User: The target is a DNA-binding ferritin-like protein from Bacilli: MSELTIDEQYAAELKQSDIDHHVPTAGAMTNHILSNLMVAYVKLTQVKWYVKGPQSLALRTAYQRLLDQNVRQFAELGELLLDENQKPSSTTAELTKYSMLEENGAFKYQSADELVAATIKDFDTENLFVDRAIKLAEKETRPALAAWLVAYRGSNNRNIRELQAYLGNDARTGLEEEDEDDND

The starting nanobody, numbered sequentially like the target, is: EVQLVESGGGVVQPGGSLRLSCAASGFISRYHILYWYRQAAGIERELIAYILGGSTKKYVDSVKGRFTISRDNSENTMYLQMNSLRAEDTGLYYCARKRFGPGPSFGDEEYIEHWGQGTLVTVSS

Backbone model:
Amino acid sequence: MSELTIDEQYAAELKQSDIDHHVPTAGAMTNHILSNLMVAYVKLTQVKWYVKGPQSLALRTAYQRLLDQNVRQFAELGELLLDENQKPSSTTAELTKYSMLEENGAFKYQSADELVAATIKDFDTENLFVDRAIKLAEKETRPALAAWLVAYRGSNNRNIRELQAYLGNDARTGLEEEDEDDND
Amino acid sequence: EVQLVESGGGVVQPGGSLRLSCAASGFISRYHILYWYRQAAGIERELIAYILGGSTKKYVDSVKGRFTISRDNSENTMYLQMNSLRAEDTGLYYCARKRFGPGPSFGDEEYIEHWGQGTLVTVSS
Repeated sequence: MSELTIDEQYAAELKQSDIDHHVPTAGAMTNHILSNLMVAYVKLTQVKWYVKGPQSLALRTAYQRLLDQNVRQFAELGELLLDENQKPSSTTAELTKYSMLEENGAFKYQSADELVAATIKDFDTENLFVDRAIKLAEKETRPALAAWLVAYRGSNNRNIRELQAYLGNDARTGLEEEDEDDND
Repeated sequence: EVQLVESGGGVVQPGGSLRLSCAASGFISRYHILYWYRQAAGIERELIAYILGGSTKKYVDSVKGRFTISRDNSENTMYLQMNSLRAEDTGLYYCARKRFGPGPSFGDEEYIEHWGQGTLVTVSS
């Protein structure tokens, strides 16, 4: 028998990944979360670098904490996917492909409040992915993945509440109601 | 069964505005992706915008800055505000929806669960 070349092995992985991302599996949904974490790193960095105004030093400090958290979460989740016998996306092209978060170089010119509000919305968007991933992990009997995702859901909510407080808001101000999924 | 009904289409001069509505007969939640597609005569239907949750919005480049998608889940309704209309915006505009899940792109028509009938927009020069 012939062994697959590294290019053939990668081509087979990409084909399987495309198939998996058309099926509601915990692994595929979690890979979207991993992808969002990578893009969020860049977006959080943009805010830290470019935020202006009287609160800029405080925001820079807060965003450094968010970046440190993001790096740990990305690394932990990548390992957890491997532990679950999944193949996390491992190139910037793949991670960008599976991310839902919007990037725009022009966003750096927004006000501090607009940038913070956008960060809140990104965390809330991530929670849509997390809620689906938790249900899929439970359905597939993946308790370690589900537990991590539940803790991550809480981490996102804490970040939302703290950033909303910067804006003078309650935790859910301007965010969509957290409806029950009607098909699960 | 969920049905989607578009309204608000019509005839408008270049530079004008229209607001399209898409009313769903069933429940819409933050876990649904809602879409606007359009189809000009002799051309394949194209995705022009989608919205996930209340704030995650994407637009094709040709409409970015001119069109705004929004949704009101309590009314089971989605909207498309179209400003600065051009002749090339002429076509049949469809709303569509899919339950949120994994996907290689969010505009893949194969996985759309429900389609509307379409509403005609004509931009006459």

Model: All structures and binding changes here are computed predictions, not laboratory measurements.

User: Binder Phe100 touches target Met29, Leu128, Phe129 and, through its backbone, Arg132. Binder Phe106 touches target Met100 and Phe129. Is predicted binding gained or reduced with F100L+F106P?

Model: Gained, so this mutant becomes the running best. Leu100 keeps the old contacts and also packs against target Arg132, while Pro106 reaches only target Met100. Leucine may fit this largely nonpolar patch better, but neither substitution is tested alone.

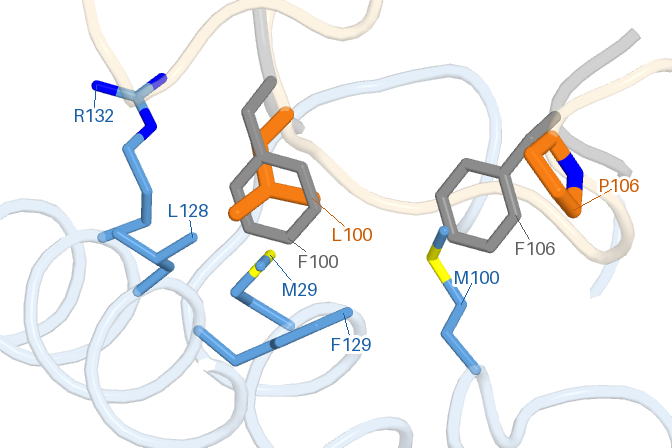
F100L+F106P, with old side chains gray, new ones orange, and target Met29, Met100, Leu128, Phe129 and Arg132 blue. Dashes in these pictures mark polar contacts in a single prediction; the text counts only contacts that most of the models share.

User: Binder Phe27 has no steady contact, Tyr50 rests on target Met100, and Arg99 lies against target Arg132. True or false: F27L+Y50F+R99W is predicted to bind less tightly than the running best.

Model: False; predicted binding is roughly equal, and the running best stays. Leu27 remains uninvolved, Phe50 keeps target Met100, and Trp99 meets target Asp184. Removing one of two neighboring positive charges brings no evident benefit in this combination.

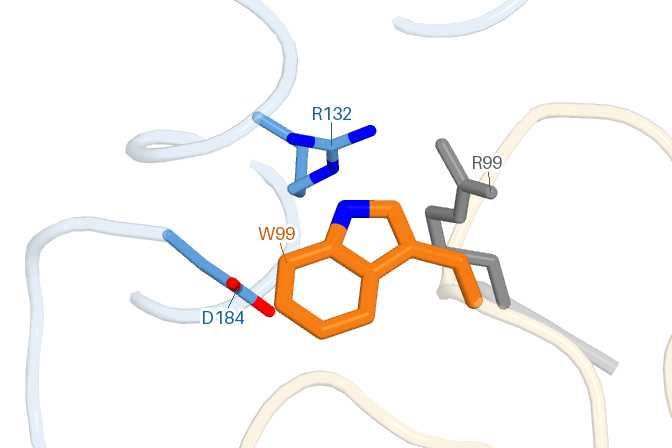
R99W with target Arg132 and Asp184.

User: Binder Ser29 grazes target Glu180. Binder Arg30 forms salt bridges with target Asp124 and Glu176 and touches Leu128. Does S29T+R30H reduce the binder's hold?

Model: Yes, the predicted hold is reduced. Thr29 only brushes target Asp182, and His30 trades the salt bridges for a hydrogen bond to target Glu177's backbone. Shorter and mostly neutral, histidine probably serves these acidic partners poorly.

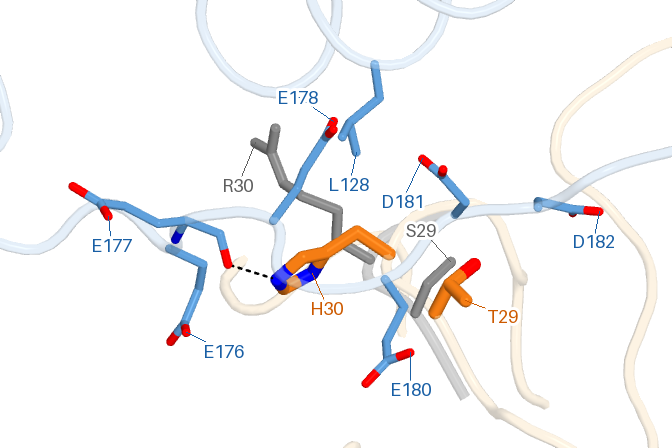
S29T+R30H with target Leu128, Glu176, Glu177, Glu180 and Asp182.

User: Binder Pro106 touches target Met100. Binder Glu110 hydrogen-bonds to target His22 near the like-charged Asp18, and binder Tyr111 contacts both. Does P106F+E110D+Y111F make the association less stable?

Model: No, the modelled association becomes more stable, giving a new running best. The restored Phe106 lies against target His32, Tyr98, Met100 and Phe129. Phe111 meets target His21 and His22, while Asp110 only skims His22. Broader aromatic packing and less charge repulsion may both contribute.

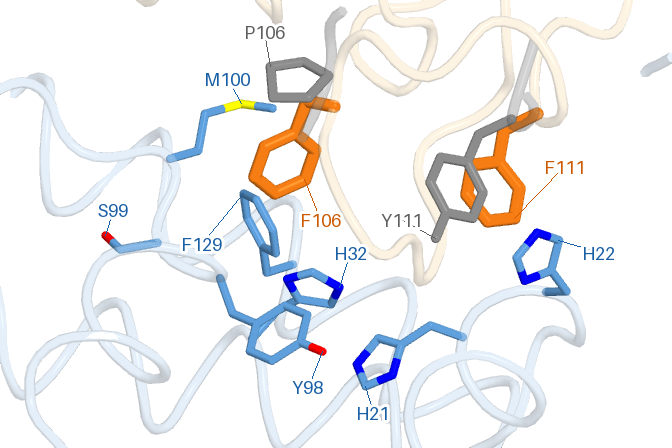
P106F+Y111F with target His21, His22, His32, Tyr98, Met100 and Phe129.

User: Binder Ser105 has no steady partner, while Phe106 covers target His32, Tyr98, Met100 and Phe129. Is predicted binding gained or reduced with S105G+F106P?

Model: Reduced. Neither new residue keeps a lasting contact. Proline probably cannot fill the space the phenyl ring occupies, though glycine might also loosen the loop.

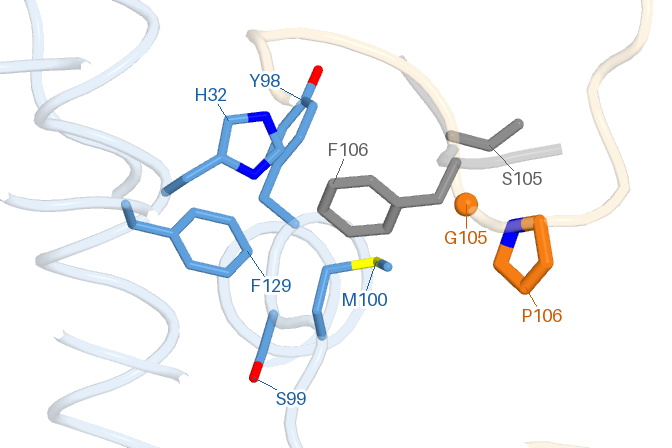
S105G+F106P with target His32, Tyr98, Met100 and Phe129.

User: Binder Thr56 touches target Met100 and hydrogen-bonds to target Thr125, while binder Ser105 lacks a partner. True or false: T56S+S105G is expected to bind less tightly than the running best.

Model: False; expected binding is roughly equal, so neither substitution is kept. Ser56 hydrogen-bonds to target Met100's backbone, perhaps offsetting lost packing. Gly105 appears tolerable, which points to proline as the previous mutant's problem.

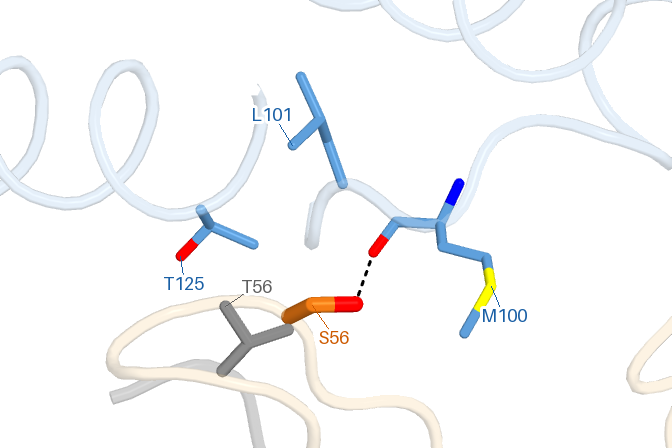
T56S with target Met100, Leu101 and Thr125.

User: Binder Pro104 leans on target His21, and binder Ser105 makes no steady contact. Does P104G+S105G reduce how well the binder holds on?

Model: No, the computed hold is about the same, and the running best stands. Gly104 only grazes target His21, His32, Lys97 and Tyr98, and Gly105 brushes that lysine. Binder Ile33 picks up target Met100. Neither replaced side chain seems essential.

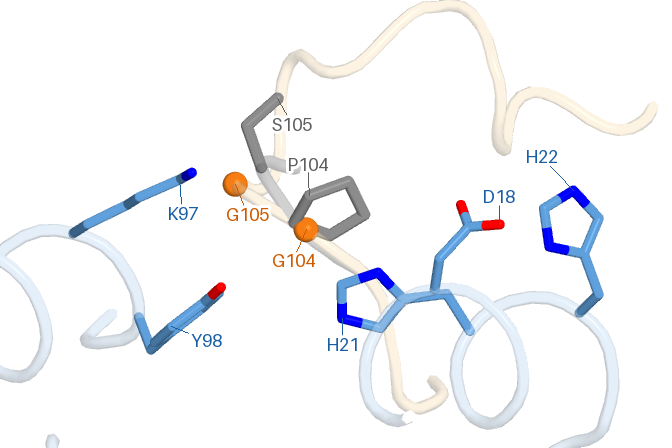
P104G+S105G with target Asp18, His21, His22, Lys97 and Tyr98.

User: With binder Pro104 on target His21, and Phe106 on the patch around target Met100, does P104G+F106P make the association less stable?

Model: Yes, it is predicted to be less stable. Gly104 skims target His21 and His32, and Pro106 retains only target Met100. Since Gly104 is tolerated in the previous mutant, losing the aromatic ring is the likely cause. The first mutant therefore probably improves despite its proline.

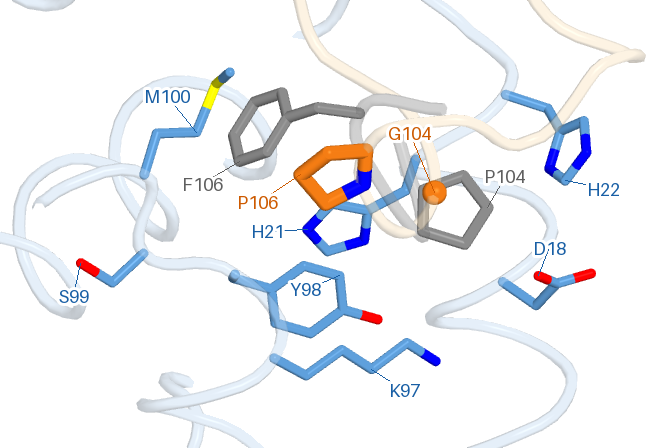
P104G+F106P with target His21, Lys97, Tyr98 and Met100.

User: Binder Gly54 hydrogen-bonds through its backbone to target Glu176, and binder Lys98 has no steady contact. Is predicted binding gained or reduced with G54S+K98R?

Model: Gained, and both substitutions enter the running best. Ser54 packs against target Glu176 in place of the backbone bond, while Arg98 has no lasting partner. A small side chain may fit snugly here, but the contacts do not clearly explain the gain.

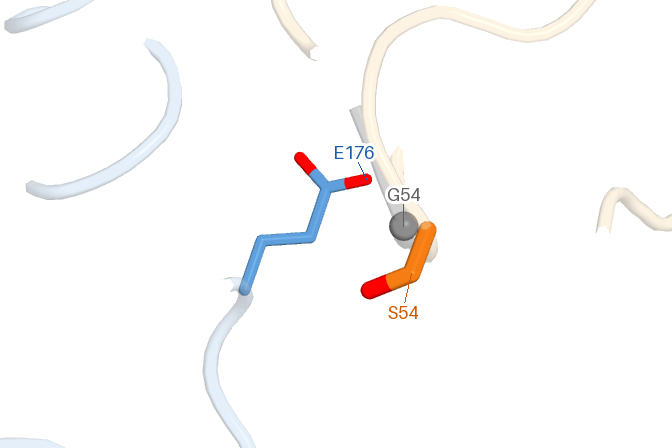
G54S with target Glu176.

User: Binder Tyr50 touches target Met100, and Phe111 touches target His21 and His22. True or false: Y50P+F111Y is predicted to bind less tightly than the running best.

Model: True, predicted binding is weaker. Pro50 still meets target Met100 and Tyr111 hydrogen-bonds to target His22, but binder Phe106 loses target His32 and Met100. Proline may distort its strand and shift nearby loops, although the tyrosine could share the blame.

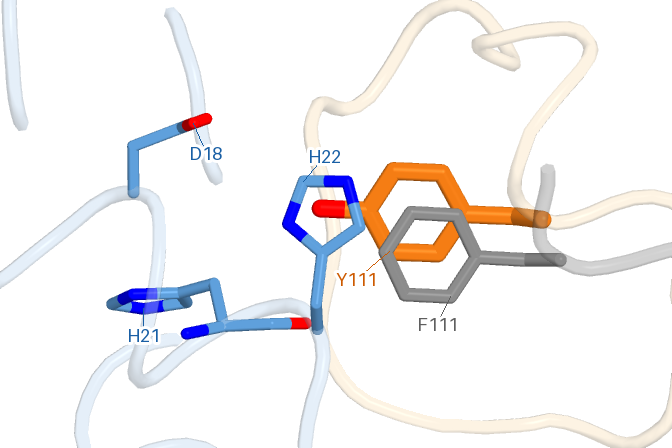
F111Y with target Asp18, His21 and His22.

User: Binder Tyr31 hydrogen-bonds to target Asp131 and touches Leu128, Arg132 and Asp181. Binder Ser54 meets target Glu176, and Leu100 sits among target Met29, Leu128, Phe129 and Arg132. Does Y31H+S54K+L100Y weaken the hold?

Model: Yes, the predicted hold is greatly reduced. The binder cannot be placed reliably, so its new contacts are unknown. Changing two residues that share target Leu128 and Arg132 may disrupt central packing, but no single substitution can be blamed.

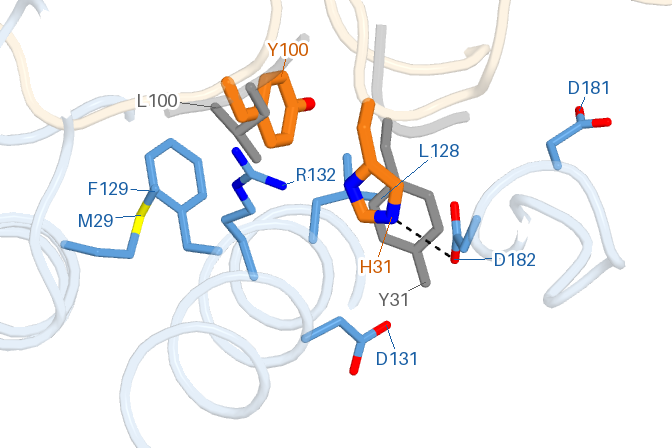
Y31H+L100Y with target Met29, Leu128, Phe129, Asp131 and Arg132.

User: Binder Gly53 hardly reaches target Glu176, while Ser54 rests against it. Does G53R+S54Y make the association less stable?

Model: Yes, modelled stability falls despite new contacts. Arg53 forms salt bridges with target Asp124 and Glu176, and Tyr54 hydrogen-bonds to both. However, binder Arg30 loses its bridge to target Asp124, suggesting that the bulky newcomers displace a useful interaction.

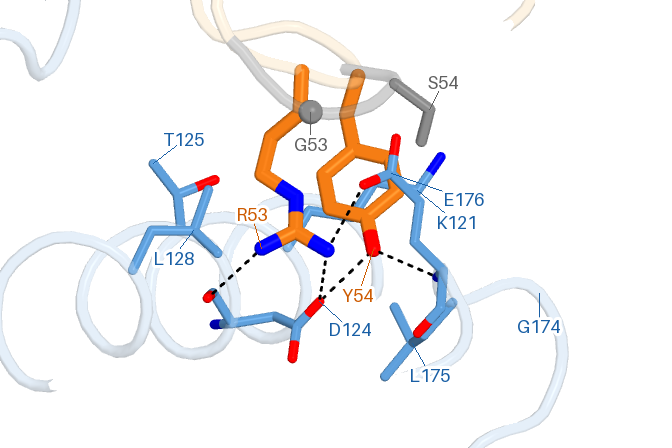
G53R+S54Y with target Lys121, Asp124, Thr125, Leu128 and Glu176.

User: Binder Ser29 brushes target Asp179, and Ser54 lies on target Glu176. Is predicted binding gained or reduced with S29R+S54N?

Model: Reduced. Arg29 packs against target Asp179, and Asn54 hydrogen-bonds to target Lys121, Asp124 and Thr125. Meanwhile, binder Tyr31 loses its packing on target Leu128 and its bond to Asp131, which may outweigh the additions.

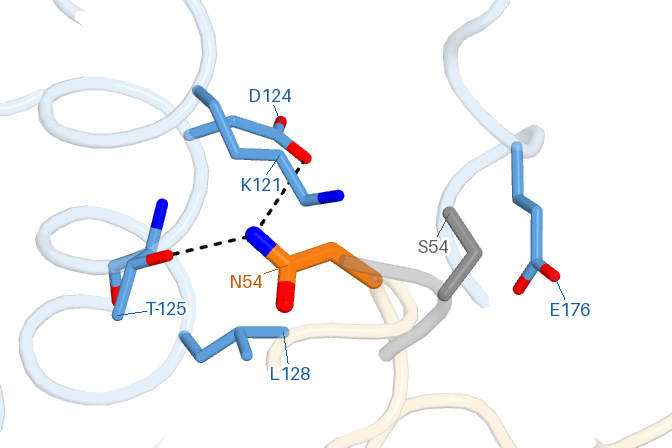
S54N with target Lys121, Asp124, Thr125, Leu128 and Glu176.

User: Binder Ser54 touches target Glu176, Lys58 grazes target Met100, Leu101 and Glu102, and Phe106 covers target His32, Met100 and Phe129. True or false: S54H+K58L+F106N is expected to bind less tightly than the running best.

Model: True, expected binding is far weaker. His54 hydrogen-bonds to target Glu176, but Leu58 and Asn106 have no steady contacts. Polar asparagine probably cannot replace the ring's nonpolar packing, and the other substitutions may add to the loss.

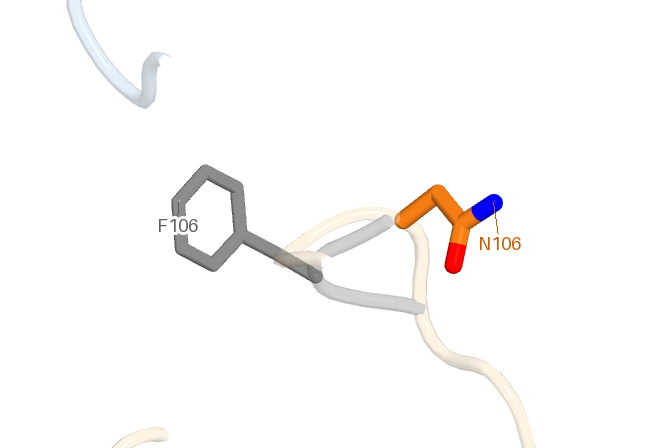
F106N, with the old binder overlaid on the new pose and no target residue close enough to draw.

User: Binder Ser29 skims target Asp179, Arg30 forms a salt bridge with target Asp124, and Tyr31 hydrogen-bonds to target Asp131 while touching Leu128, Arg132 and Asp181. Does S29R+R30K+Y31F reduce the binder's hold?

Model: Yes, the computed hold is reduced. Arg29 gains a salt bridge to target Asp179, but Lys30 makes none with target Asp124, and Phe31 only brushes target Asp179 and Asp181. Although these last two substitutions look conservative, arginine's reach and tyrosine's hydroxyl may both matter.

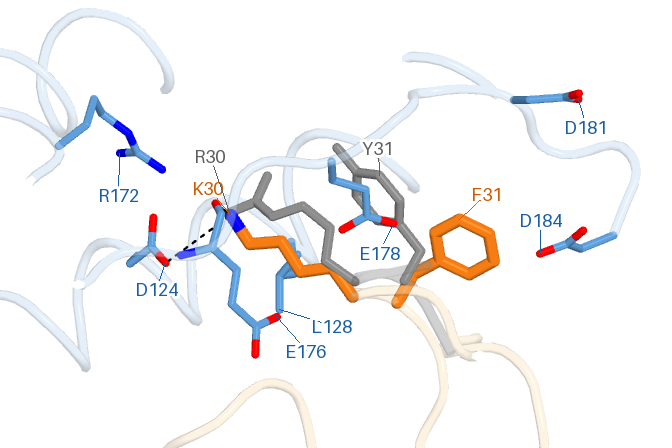
R30K+Y31F with target Asp124, Leu128, Glu176, Glu178 and Asp181.

User: Which design is best overall, and what does this target want from a binder?

Model: The best carries G54S+K98R+F100L+E110D+Y111F and is predicted to bind far better than the start, with a confidently modelled interface: EVQLVESGGGVVQPGGSLRLSCAASGFISRYHILYWYRQAAGIERELIAYILGSSTKKYVDSVKGRFTISRDNSENTMYLQMNSLRAEDTGLYYCARRRLGPGPSFGDEDFIEHWGQGTLVTVSS

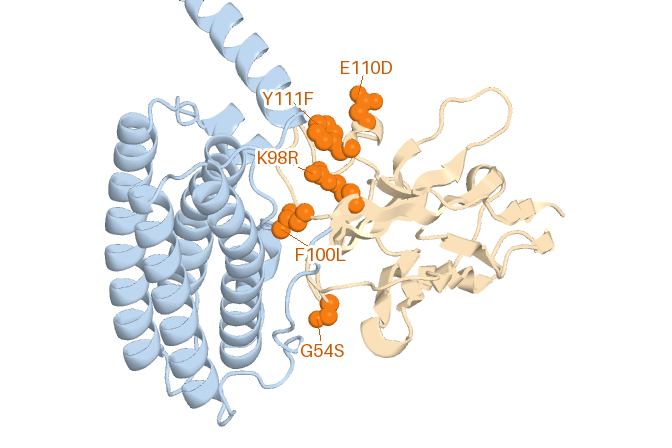
The final complex, with the target pale blue, the binder pale orange and side chains that differ from the start as orange spheres.

The predictions favor nonpolar packing from the binder's CDR3 loop: leucine at 100 against target Met29, Leu128, Phe129 and Arg132, and phenylalanine at 106 against target His32, Met100 and Phe129. Binder Phe111, on target His21 and His22, also appears suitable, though its contribution is not isolated.

In CDR1, they favor arginine at 30 to pair with target Asp124 and tyrosine at 31 to bond with target Asp131. In CDR2, they favor small residues at 53 and 54 beside target Glu176. Binder positions 56, 99, 104 and 105 seem more forgiving.

They disfavor proline or asparagine at binder position 106, and combinations that put proline at 50, tyrosine at 100 or bulk at 53 and 54. They also argue against adding polar contacts at the expense of those that binder Arg30 and Tyr31 already make.